The surface this nanobody covers is a helical face of a bacterial ABM domain-containing protein. Two stretches of the chain form it, offering alanines, valine, leucine, isoleucine and phenylalanine for nonpolar packing, with polar and charged side chains among them.

The target sequence is: MTITKRVTFIAKEGDEAKMKELLTAMVIPSKAEDGCILYDIYQYENNPRKFMAVETWRDEVALDGHKASAHYAVYKSSYEPFCDSKYSDELEILG

The starting nanobody (VHH) is: QVQLVESGGGSVQAGGSLRLSCAASGRTLKDYVVAWFRQAPGKERENVAVILALSGLTYYAESVKGRFTISRDNAKNTVYLQMNSLKPEDTAVYYCAAIPTGYYSGSRGGQSLYWGQGTQVTVSS

The predicted pose of the binder on its target:
């Protein structure tokens, strides 16, 4: 059973470009992972502080591999100083 | 393709300093987030420092904050890790990694980040 997650980030005011750079660095390496079905990062058009990741993994093993990756470690160690809030939801694909 | 070579490791007494270099060839590092990792025997690899490509901002693991400094010299295509006030717990193999920040142009399933082969740092008490 696939795992689909949405993760929302709200950057601190003035740190939008830093958050964008950090999240963008996740895209290419995440899409290259075995078991990555979907990995897209968005910035809201009318709120430059707000970003969203939507990701789908083949199974829990694939997601665990993502969390163990070097690019994930870089993101995890670096994002908090730029981030006002972060929250996530687990999703079920309907269509 | 980017090839990374670390250098500058060695043995030093506690309280001493070392400067590691991560020299790149093949492509310029200006478009890469560069990070230093370390791995002590029997332990998991950990991220110790990061330098962003565009902004040049830096981040450090709490265990090295205030003692280590990462820097970038784009003219030399090299990233450095200055390690001051070294402790025996800093003993590890140190690796640099380059993570692309731009559009991936290429075949599906290609390698997306690059590693050096590592340089040993040993800190004796």
């Amino acid at each position: 059973m696939t795992i689909t997650k949405r993760v929302t980030f709200i950057a601190k005011e003035g740190d939008e470009a830093k958050m964008k750079e950090l999240l963008t660095a996740m895209v290419i390496p995440s899409k290259a992972e075995d078991g990555c079905i979907l990995y897209d990062i968005y910035q809201y058009e009318n709120n430059p502080r707000k970003f969203m990741a939507v990701e789908t993994w083949r199974d829990e093993v694939a997601l665990d591999g993502h969390k163990a990756s070097a690019h994930y470690a870089v993101y995890k160690s670096s994002y908090e100083p730029f981030c006002d809030s972060k929250y996530s939801d687990e999703l079920e694909i309907l269509g | 393709q980017v090839q990374l070579v670390e250098s500058g490791g060695g043995s030093v007494q506690a309280g001493g300093s070392l400067r590691l270099s991560c020299a790149a060839s093949g492509r310029t590092l200006k478009d890469y987030v560069v990070a230093w990792f370390r791995q002590a025997p029997g332990k998991e690899r950990e991220n110790v420092a990061v330098i962003l490509a565009l902004s040049g901002l830096t981040y450090y693991a709490e265990s090295v904050k205030g003692r280590f400094t990462i820097s970038r010299d784009n003219a030399k295509n090299t990233v450095y890790l200055q390690m001051n006030s070294l402790k025996p717990e800093d003993t590890a193999v140190y690796y640099c990694a380059a993570i692309p920040t731009g559009y991936y142009s290429g075949s599906r399933g290609g390698q997306s980040l690059y590693w050096g082969q590592g340089t040993q740092v040993t800190v004796s008490s």

All structures and binding outcomes here are computational estimates, and none has been measured. Residues are numbered sequentially along each chain, not by an antibody scheme.

At the start, the binder's CDR2 lies against target Lys18, Glu21, Leu22 and Phe82, with the backbone of binder Ala53 and Leu54 hydrogen-bonded to that glutamate. CDR3 covers target Ala25, Ile28, Pro29 and His71. The framework also takes part: binder Phe37 rests on target Ala70, Ala73 and Val74, and binder Asn47 hydrogen-bonds to target Ser77. Each step mutates the working design, meaning the best binder so far, and is judged against it.

The first step is A35V in CDR1, where the alanine just grazes target Val74. The variant is a poorer predicted binder, and the model cannot place it with confidence. A branched side chain may crowd this spot, though there is no reliable pose to confirm it. Ala35 stays.

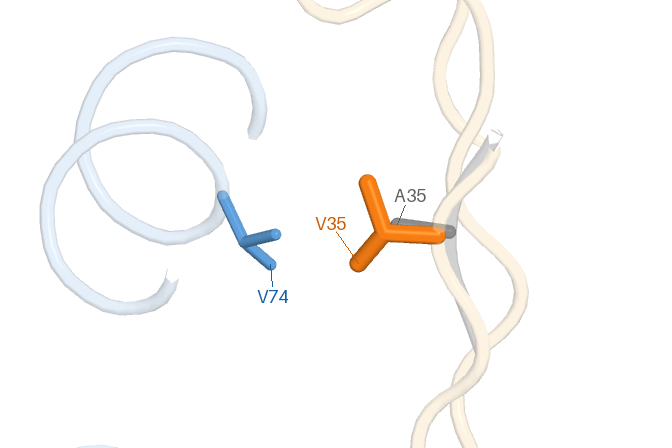
A35V beside target Val74, with the variant laid onto the earlier design's pose, the old side chain in gray, the new one in orange and the target in blue. These views use one predicted model apiece and draw its polar contacts as dashes; the text counts only contacts that most of the models share.

S112G removes the side chain of a CDR3 serine that rests on target Ile28 and Pro29. The mutation is computed to be favorable and enters the working design. Glycine only brushes target Ile28, Pro29 and Ala32, so the gain probably comes from relieved crowding or a freer backbone that lets the loop settle.

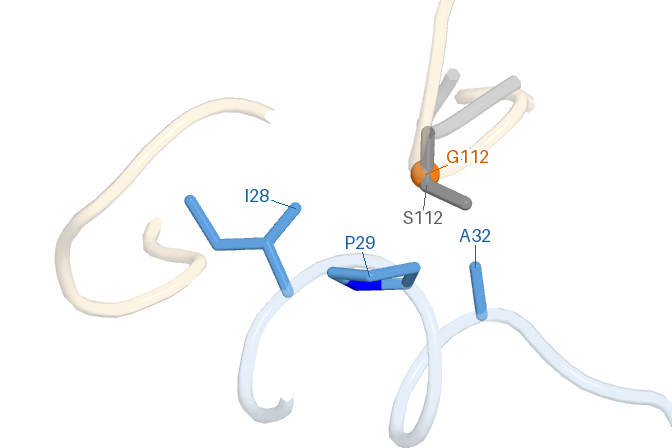
S112G with target Ile28, Pro29 and Ala32.

Next, L52F and L113F replace two leucines, the first in CDR2 against target Glu21 and Phe82, the second in CDR3 against target His71. By the model, this variant is far less likely to bind, and both leucines stay. No dependable pose emerges. Two rigid rings may be more than the interface can accommodate, but their effects cannot be separated.

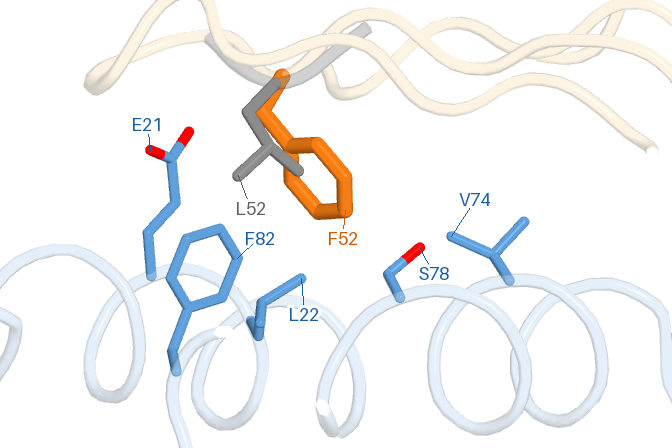
L52F with target Glu21, Leu22, Val74, Ser78 and Phe82.

R108Y changes a CDR3 arginine that has no lasting contact with the target. It is predicted to be neutral and is not kept. The tyrosine reaches target Ala32 only lightly, presumably burying too little surface to matter.

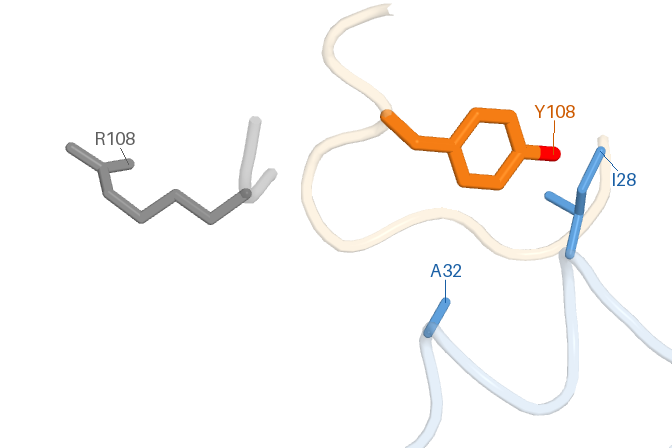
R108Y near target Ile28 and Ala32, with the old binder laid onto the new pose.

G112M puts a long, flexible side chain where the CDR3 glycine skims target Ile28, Pro29 and Ala32. The result is a much poorer predicted binder, so glycine remains. The model finds no convincing placement for the variant. Methionine suits these nonpolar neighbors chemically, which suggests that the difficulty is lack of room or the loss of glycine's backbone freedom.

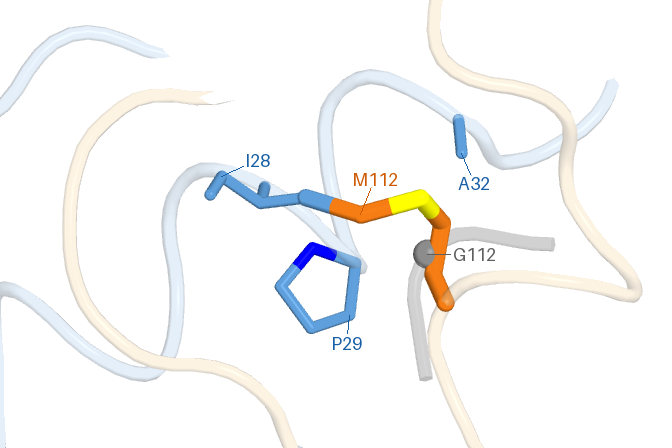
G112M with target Ile28, Pro29 and Ala32.

In Y103L, a CDR3 tyrosine lying on target Val27 becomes leucine. Predicted binding is about the same, and the working design keeps its tyrosine. The leucine makes a glancing contact with target Thr24 instead, so the packing on Val27 seems to contribute little.

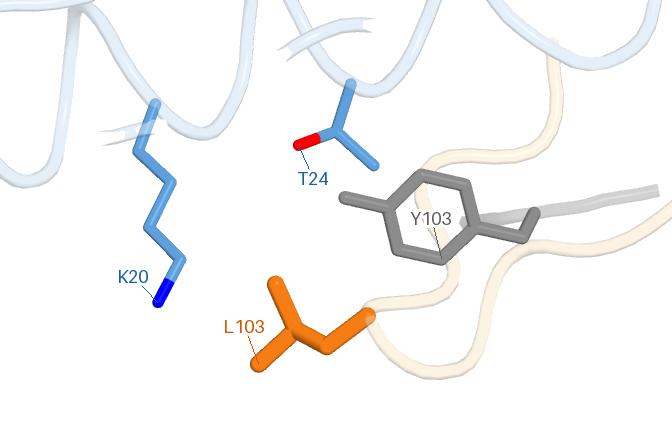
Y103L near target Lys20 and Thr24, with the old binder laid onto the new pose.

V50L and G102M come together. Binder Val50 in CDR2 sits on target Val74, while binder Gly102 in CDR3 lightly meets target Thr24 and Ile28. The pair is computed to be strongly unfavorable and is dropped. Without a trustworthy pose, the cause is uncertain: leucine could overfill the space over target Val74, methionine could distort CDR3, or both.

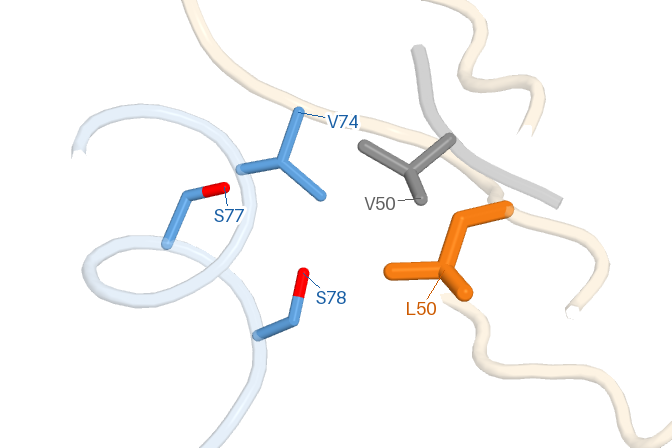
V50L with target Val74, Ser77 and Ser78.

L57Y alters a CDR2 leucine that lies against target Lys18 and Phe82. The model rates this variant far more likely to bind, and it becomes the working design. Tyrosine keeps both partners, and binder Ser55 now also meets target Lys18. A flat ring probably fits the lysine's aliphatic stem and the phenylalanine better than a branched chain does, while its hydroxyl tolerates a partly exposed setting.

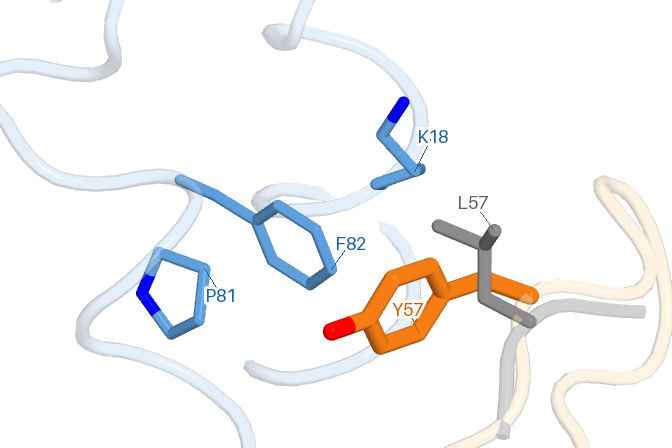
L57Y with target Lys18, Pro81 and Phe82.

Y57F takes the hydroxyl off that ring on target Lys18 and Phe82, while L113Q replaces a CDR3 leucine in slight contact with target Pro29, Ala70 and His71. Together they are predicted to be strongly deleterious, and neither is kept. Phenylalanine retains the tyrosine's partners and glutamine gains a hydrogen bond to target His71, so the contacts do not explain the loss. The hydroxyl may matter, or the amide may cost more to strip of water than its bond returns.

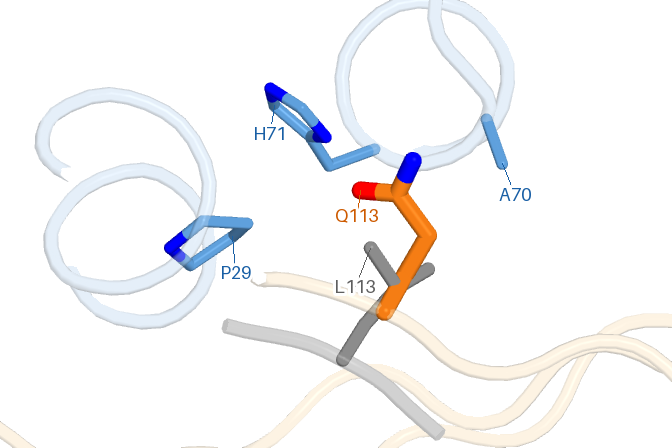
L113Q with target Pro29, Ala70 and His71.

R108Y returns, now alongside binder Tyr57, with the arginine still lacking a stable partner. The variant is about as likely to bind as before, by the model, and Arg108 stays. This time the tyrosine lies on target Ile28, a reminder that an added contact need not improve a prediction.

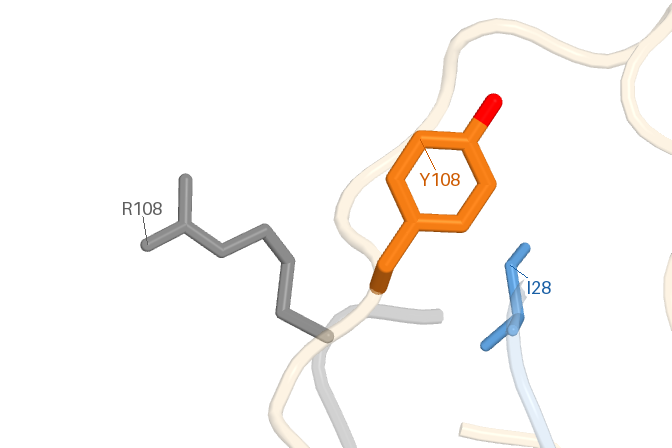
R108Y with target Ile28.

Y103L is also repeated, on a working design in which the tyrosine has no consistent target contact. The mutation is computed to be neutral and is left out. Leucine merely grazes target Ile28, and neither side chain appears to do much in this arrangement of CDR3.

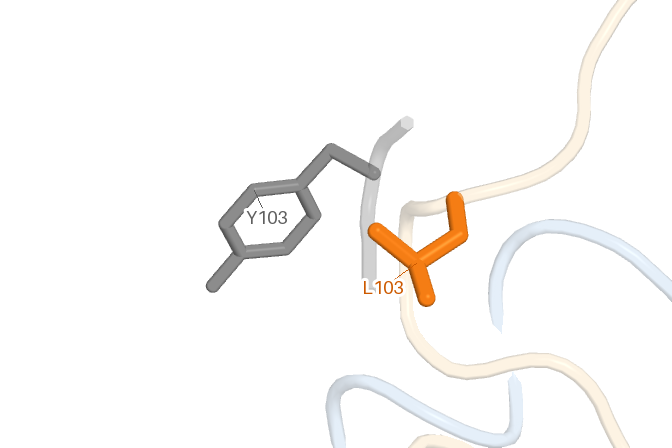
Y103L, with the old binder laid onto the new pose and no target residue close enough to draw.

The following step pairs L52Y with T101K. The CDR2 leucine contacts target Lys18, Glu21 and Leu22, and the CDR3 threonine brushes target Thr24 and Ala25. Predicted binding hardly moves, so the working design is unchanged. Tyrosine lies against target Glu21, Leu22 and Ser78 and hydrogen-bonds to the serine, while the new lysine just reaches target Ile28. Binder Ser55 gains a hydrogen bond to target Glu21, and binder Gln111 forms one with target Ile28, backbone to backbone. However, binder Tyr57 loses its packing against target Lys18, as does binder Ile99 against target His71. The gains and losses plausibly cancel.

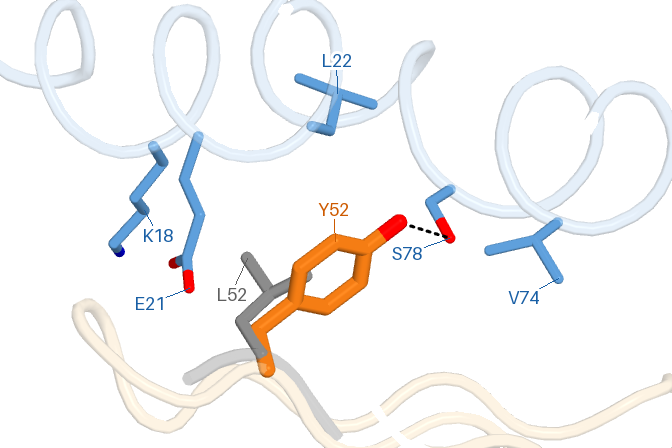
L52Y with target Lys18, Glu21, Leu22, Val74 and Ser78.

L113V shortens the CDR3 leucine that loosely borders target Pro29, Ala70 and His71. This is predicted to be neutral, and leucine is retained. Valine settles against target His71, suggesting that a smaller aliphatic group serves about equally well here.

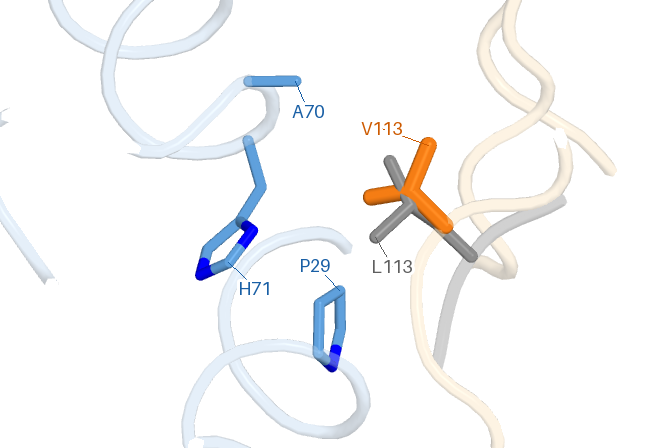
L113V with target Pro29, Ala70 and His71.

P100L and T101N change neighbors in CDR3, a proline resting on target Ile28 and a threonine in faint contact with target Thr24 and Ala25. The variant is a much better predicted binder, and both mutations join the working design. Leucine stays on target Ile28. Asparagine hydrogen-bonds to target Thr24 and the backbone of target Glu21, and fits against target Thr24 and Ala25. Further along the loop, binder Tyr103 now packs against and hydrogen-bonds to target Lys20, and binder Tyr104 meets target Glu21. Removing the proline may let the loop reseat while the amide anchors it, but neither mutation is tested alone.

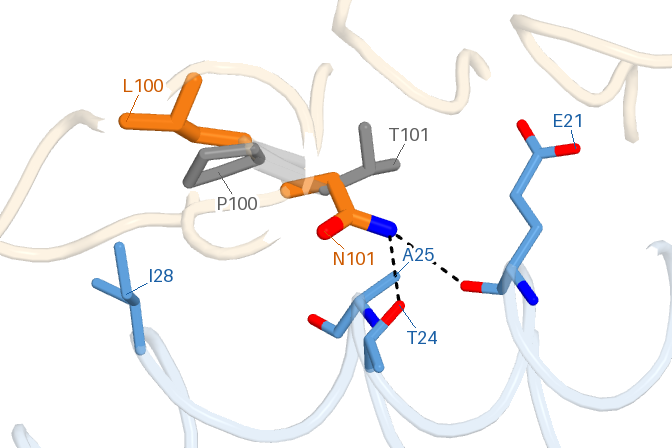
P100L and T101N with target Glu21, Thr24, Ala25 and Ile28.

G112P places a rigid ring where the CDR3 glycine lightly touches target Ile28 and Pro29. It is computed to be unfavorable, so glycine stays. Proline makes fuller contact with target Ile28, Pro29 and Ala32, yet that packing apparently fails to repay its bulk or its restriction of the backbone.

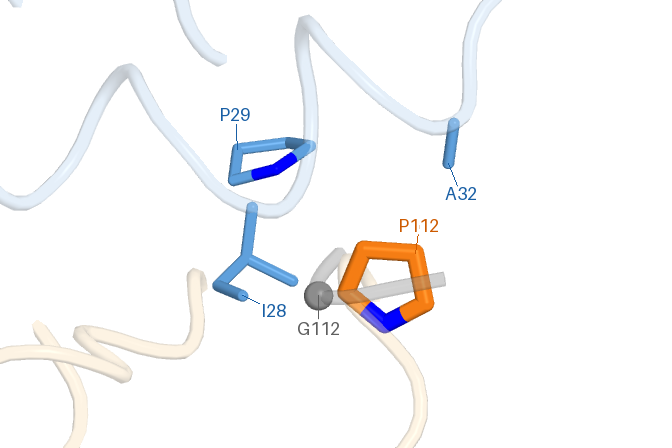
G112P with target Ile28, Pro29 and Ala32.

L52F and Y57D both fall in CDR2, where the leucine contacts target Glu21 and Phe82 and the tyrosine contacts target Lys18 and Phe82. The model finds the variant far less likely to bind, and it is set aside. The new phenylalanine lies on target Glu21, Leu22 and Ser78, and aspartate forms a salt bridge with target Lys18. Binder Ser55 trades its packing on that lysine for a hydrogen bond to target Glu21, and binder Tyr104 reaches target Lys20. Neither mutated residue now covers target Phe82, and a surface salt bridge is probably poor compensation.

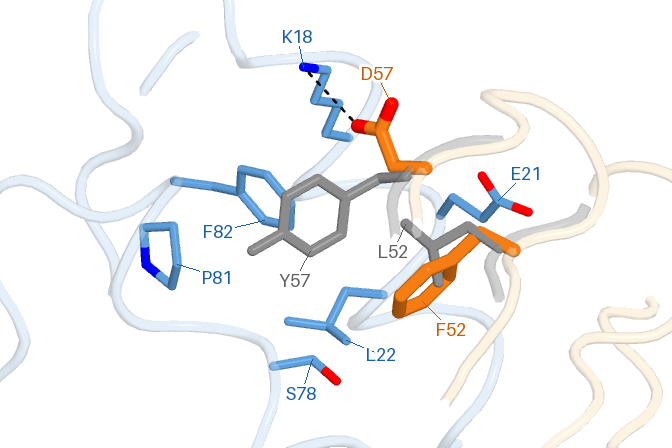
L52F and Y57D with target Lys18, Glu21, Leu22, Ser78, Pro81 and Phe82.

L52Q and L113I replace the CDR2 leucine on target Glu21 and Phe82 and the CDR3 leucine on target Ala70. The combination is predicted to be strongly deleterious and is not adopted. Glutamine keeps target Glu21 but loses Phe82, while isoleucine shifts to target Pro29. Since valine is tolerated at binder position 113 in an earlier step, the polar residue at 52 is the likelier cause, though this step does not isolate it.

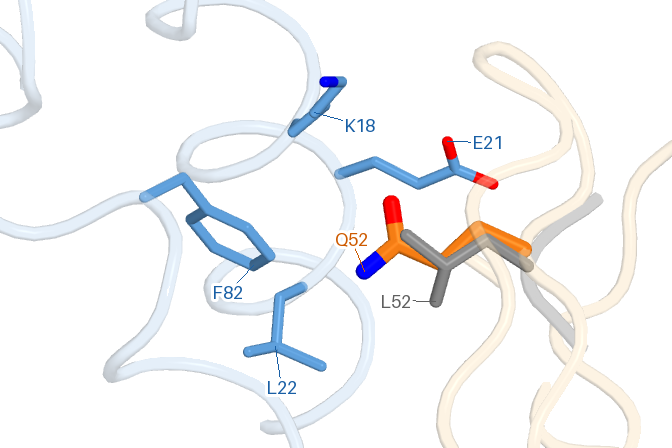
L52Q with target Lys18, Glu21, Leu22 and Phe82.

Y104F and G112Y alter a CDR3 tyrosine lying against target Glu21 and the glycine that skims target Ile28 and Pro29. This gives a far poorer predicted binder, and the working design stands. Binder Phe104 has no persistent contact, whereas binder Tyr112 covers target Ile28, Pro29 and Ala32. Elsewhere, binder Ser55 and Tyr59 gain hydrogen bonds to target Glu21 and the Ser77 backbone, respectively, and binder Ser105 meets target Ile28. But binder Ile99 leaves target Ala25, and binder Asn101 loses its bond to the target Glu21 backbone and its packing on Thr24. The large ring may lever CDR3 out of place, although the missing hydroxyl at 104 could also contribute.

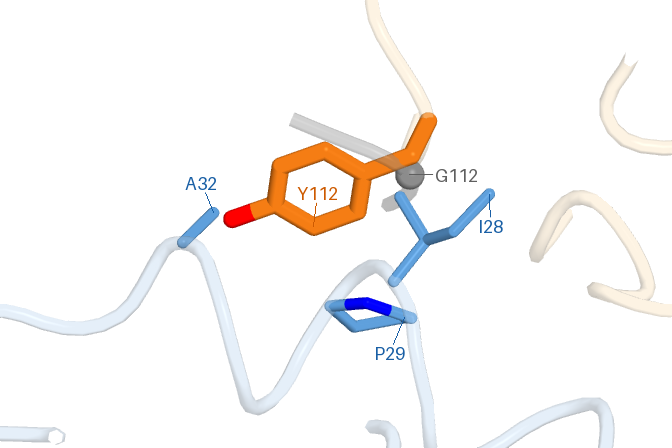
G112Y with target Ile28, Pro29 and Ala32.

The best design overall carries L57Y, P100L, T101N and S112G. By the model it is far more likely to bind than the starting nanobody, and its interface is predicted with confidence.

Its sequence is: QVQLVESGGGSVQAGGSLRLSCAASGRTLKDYVVAWFRQAPGKERENVAVILALSGYTYYAESVKGRFTISRDNAKNTVYLQMNSLKPEDTAVYYCAAILNGYYSGSRGGQGLYWGQGTQVTVSS

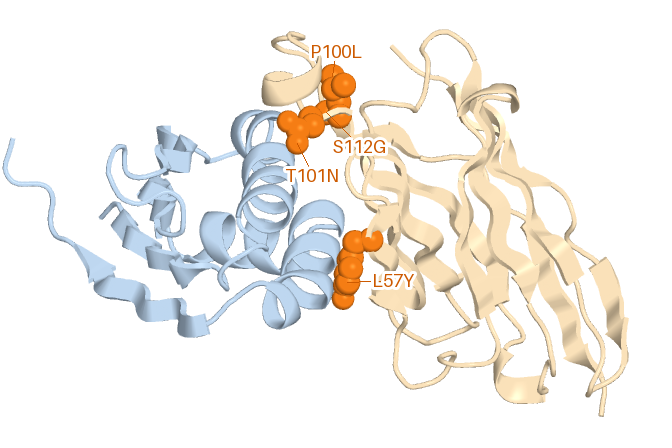
The whole final complex, with the target in pale blue, the binder in pale orange and the side chains that differ from the start as orange spheres.

On this target, the predictions favor a CDR2 that covers target Lys18 and Phe82 while its backbone hydrogen-bonds to target Glu21. Tyrosine at binder position 57 gives the largest computed gain traceable to a single mutation. Leucine is the best-supported choice at 52: tyrosine is tolerated in one pairing, while phenylalanine and glutamine appear only in strongly unfavorable pairs, as do phenylalanine and aspartate at 57.

In CDR3, the predictions favor binder Leu100 and Asn101 together, placing a nonpolar side chain on target Ile28 and an amide against target Thr24 and the Glu21 backbone. Binder Tyr103 and Tyr104 then engage target Lys20 and Glu21, so the earlier tolerance of Y103L may no longer hold. Glycine is preferred at binder position 112, leucine or valine serves at 113, and arginine and tyrosine are about equal at 108.

Binder Phe37, Val50, Ile99 and Trp115 cover the patch around target Ala70 and Val74 in both the starting and final models, and enlarging binder Ala35, or Val50 together with Gly102, is computed to be unfavorable. The predictions argue against extra bulk at those three small residues and at 112, and against giving up nonpolar coverage of target Phe82 for a new hydrogen bond or salt bridge.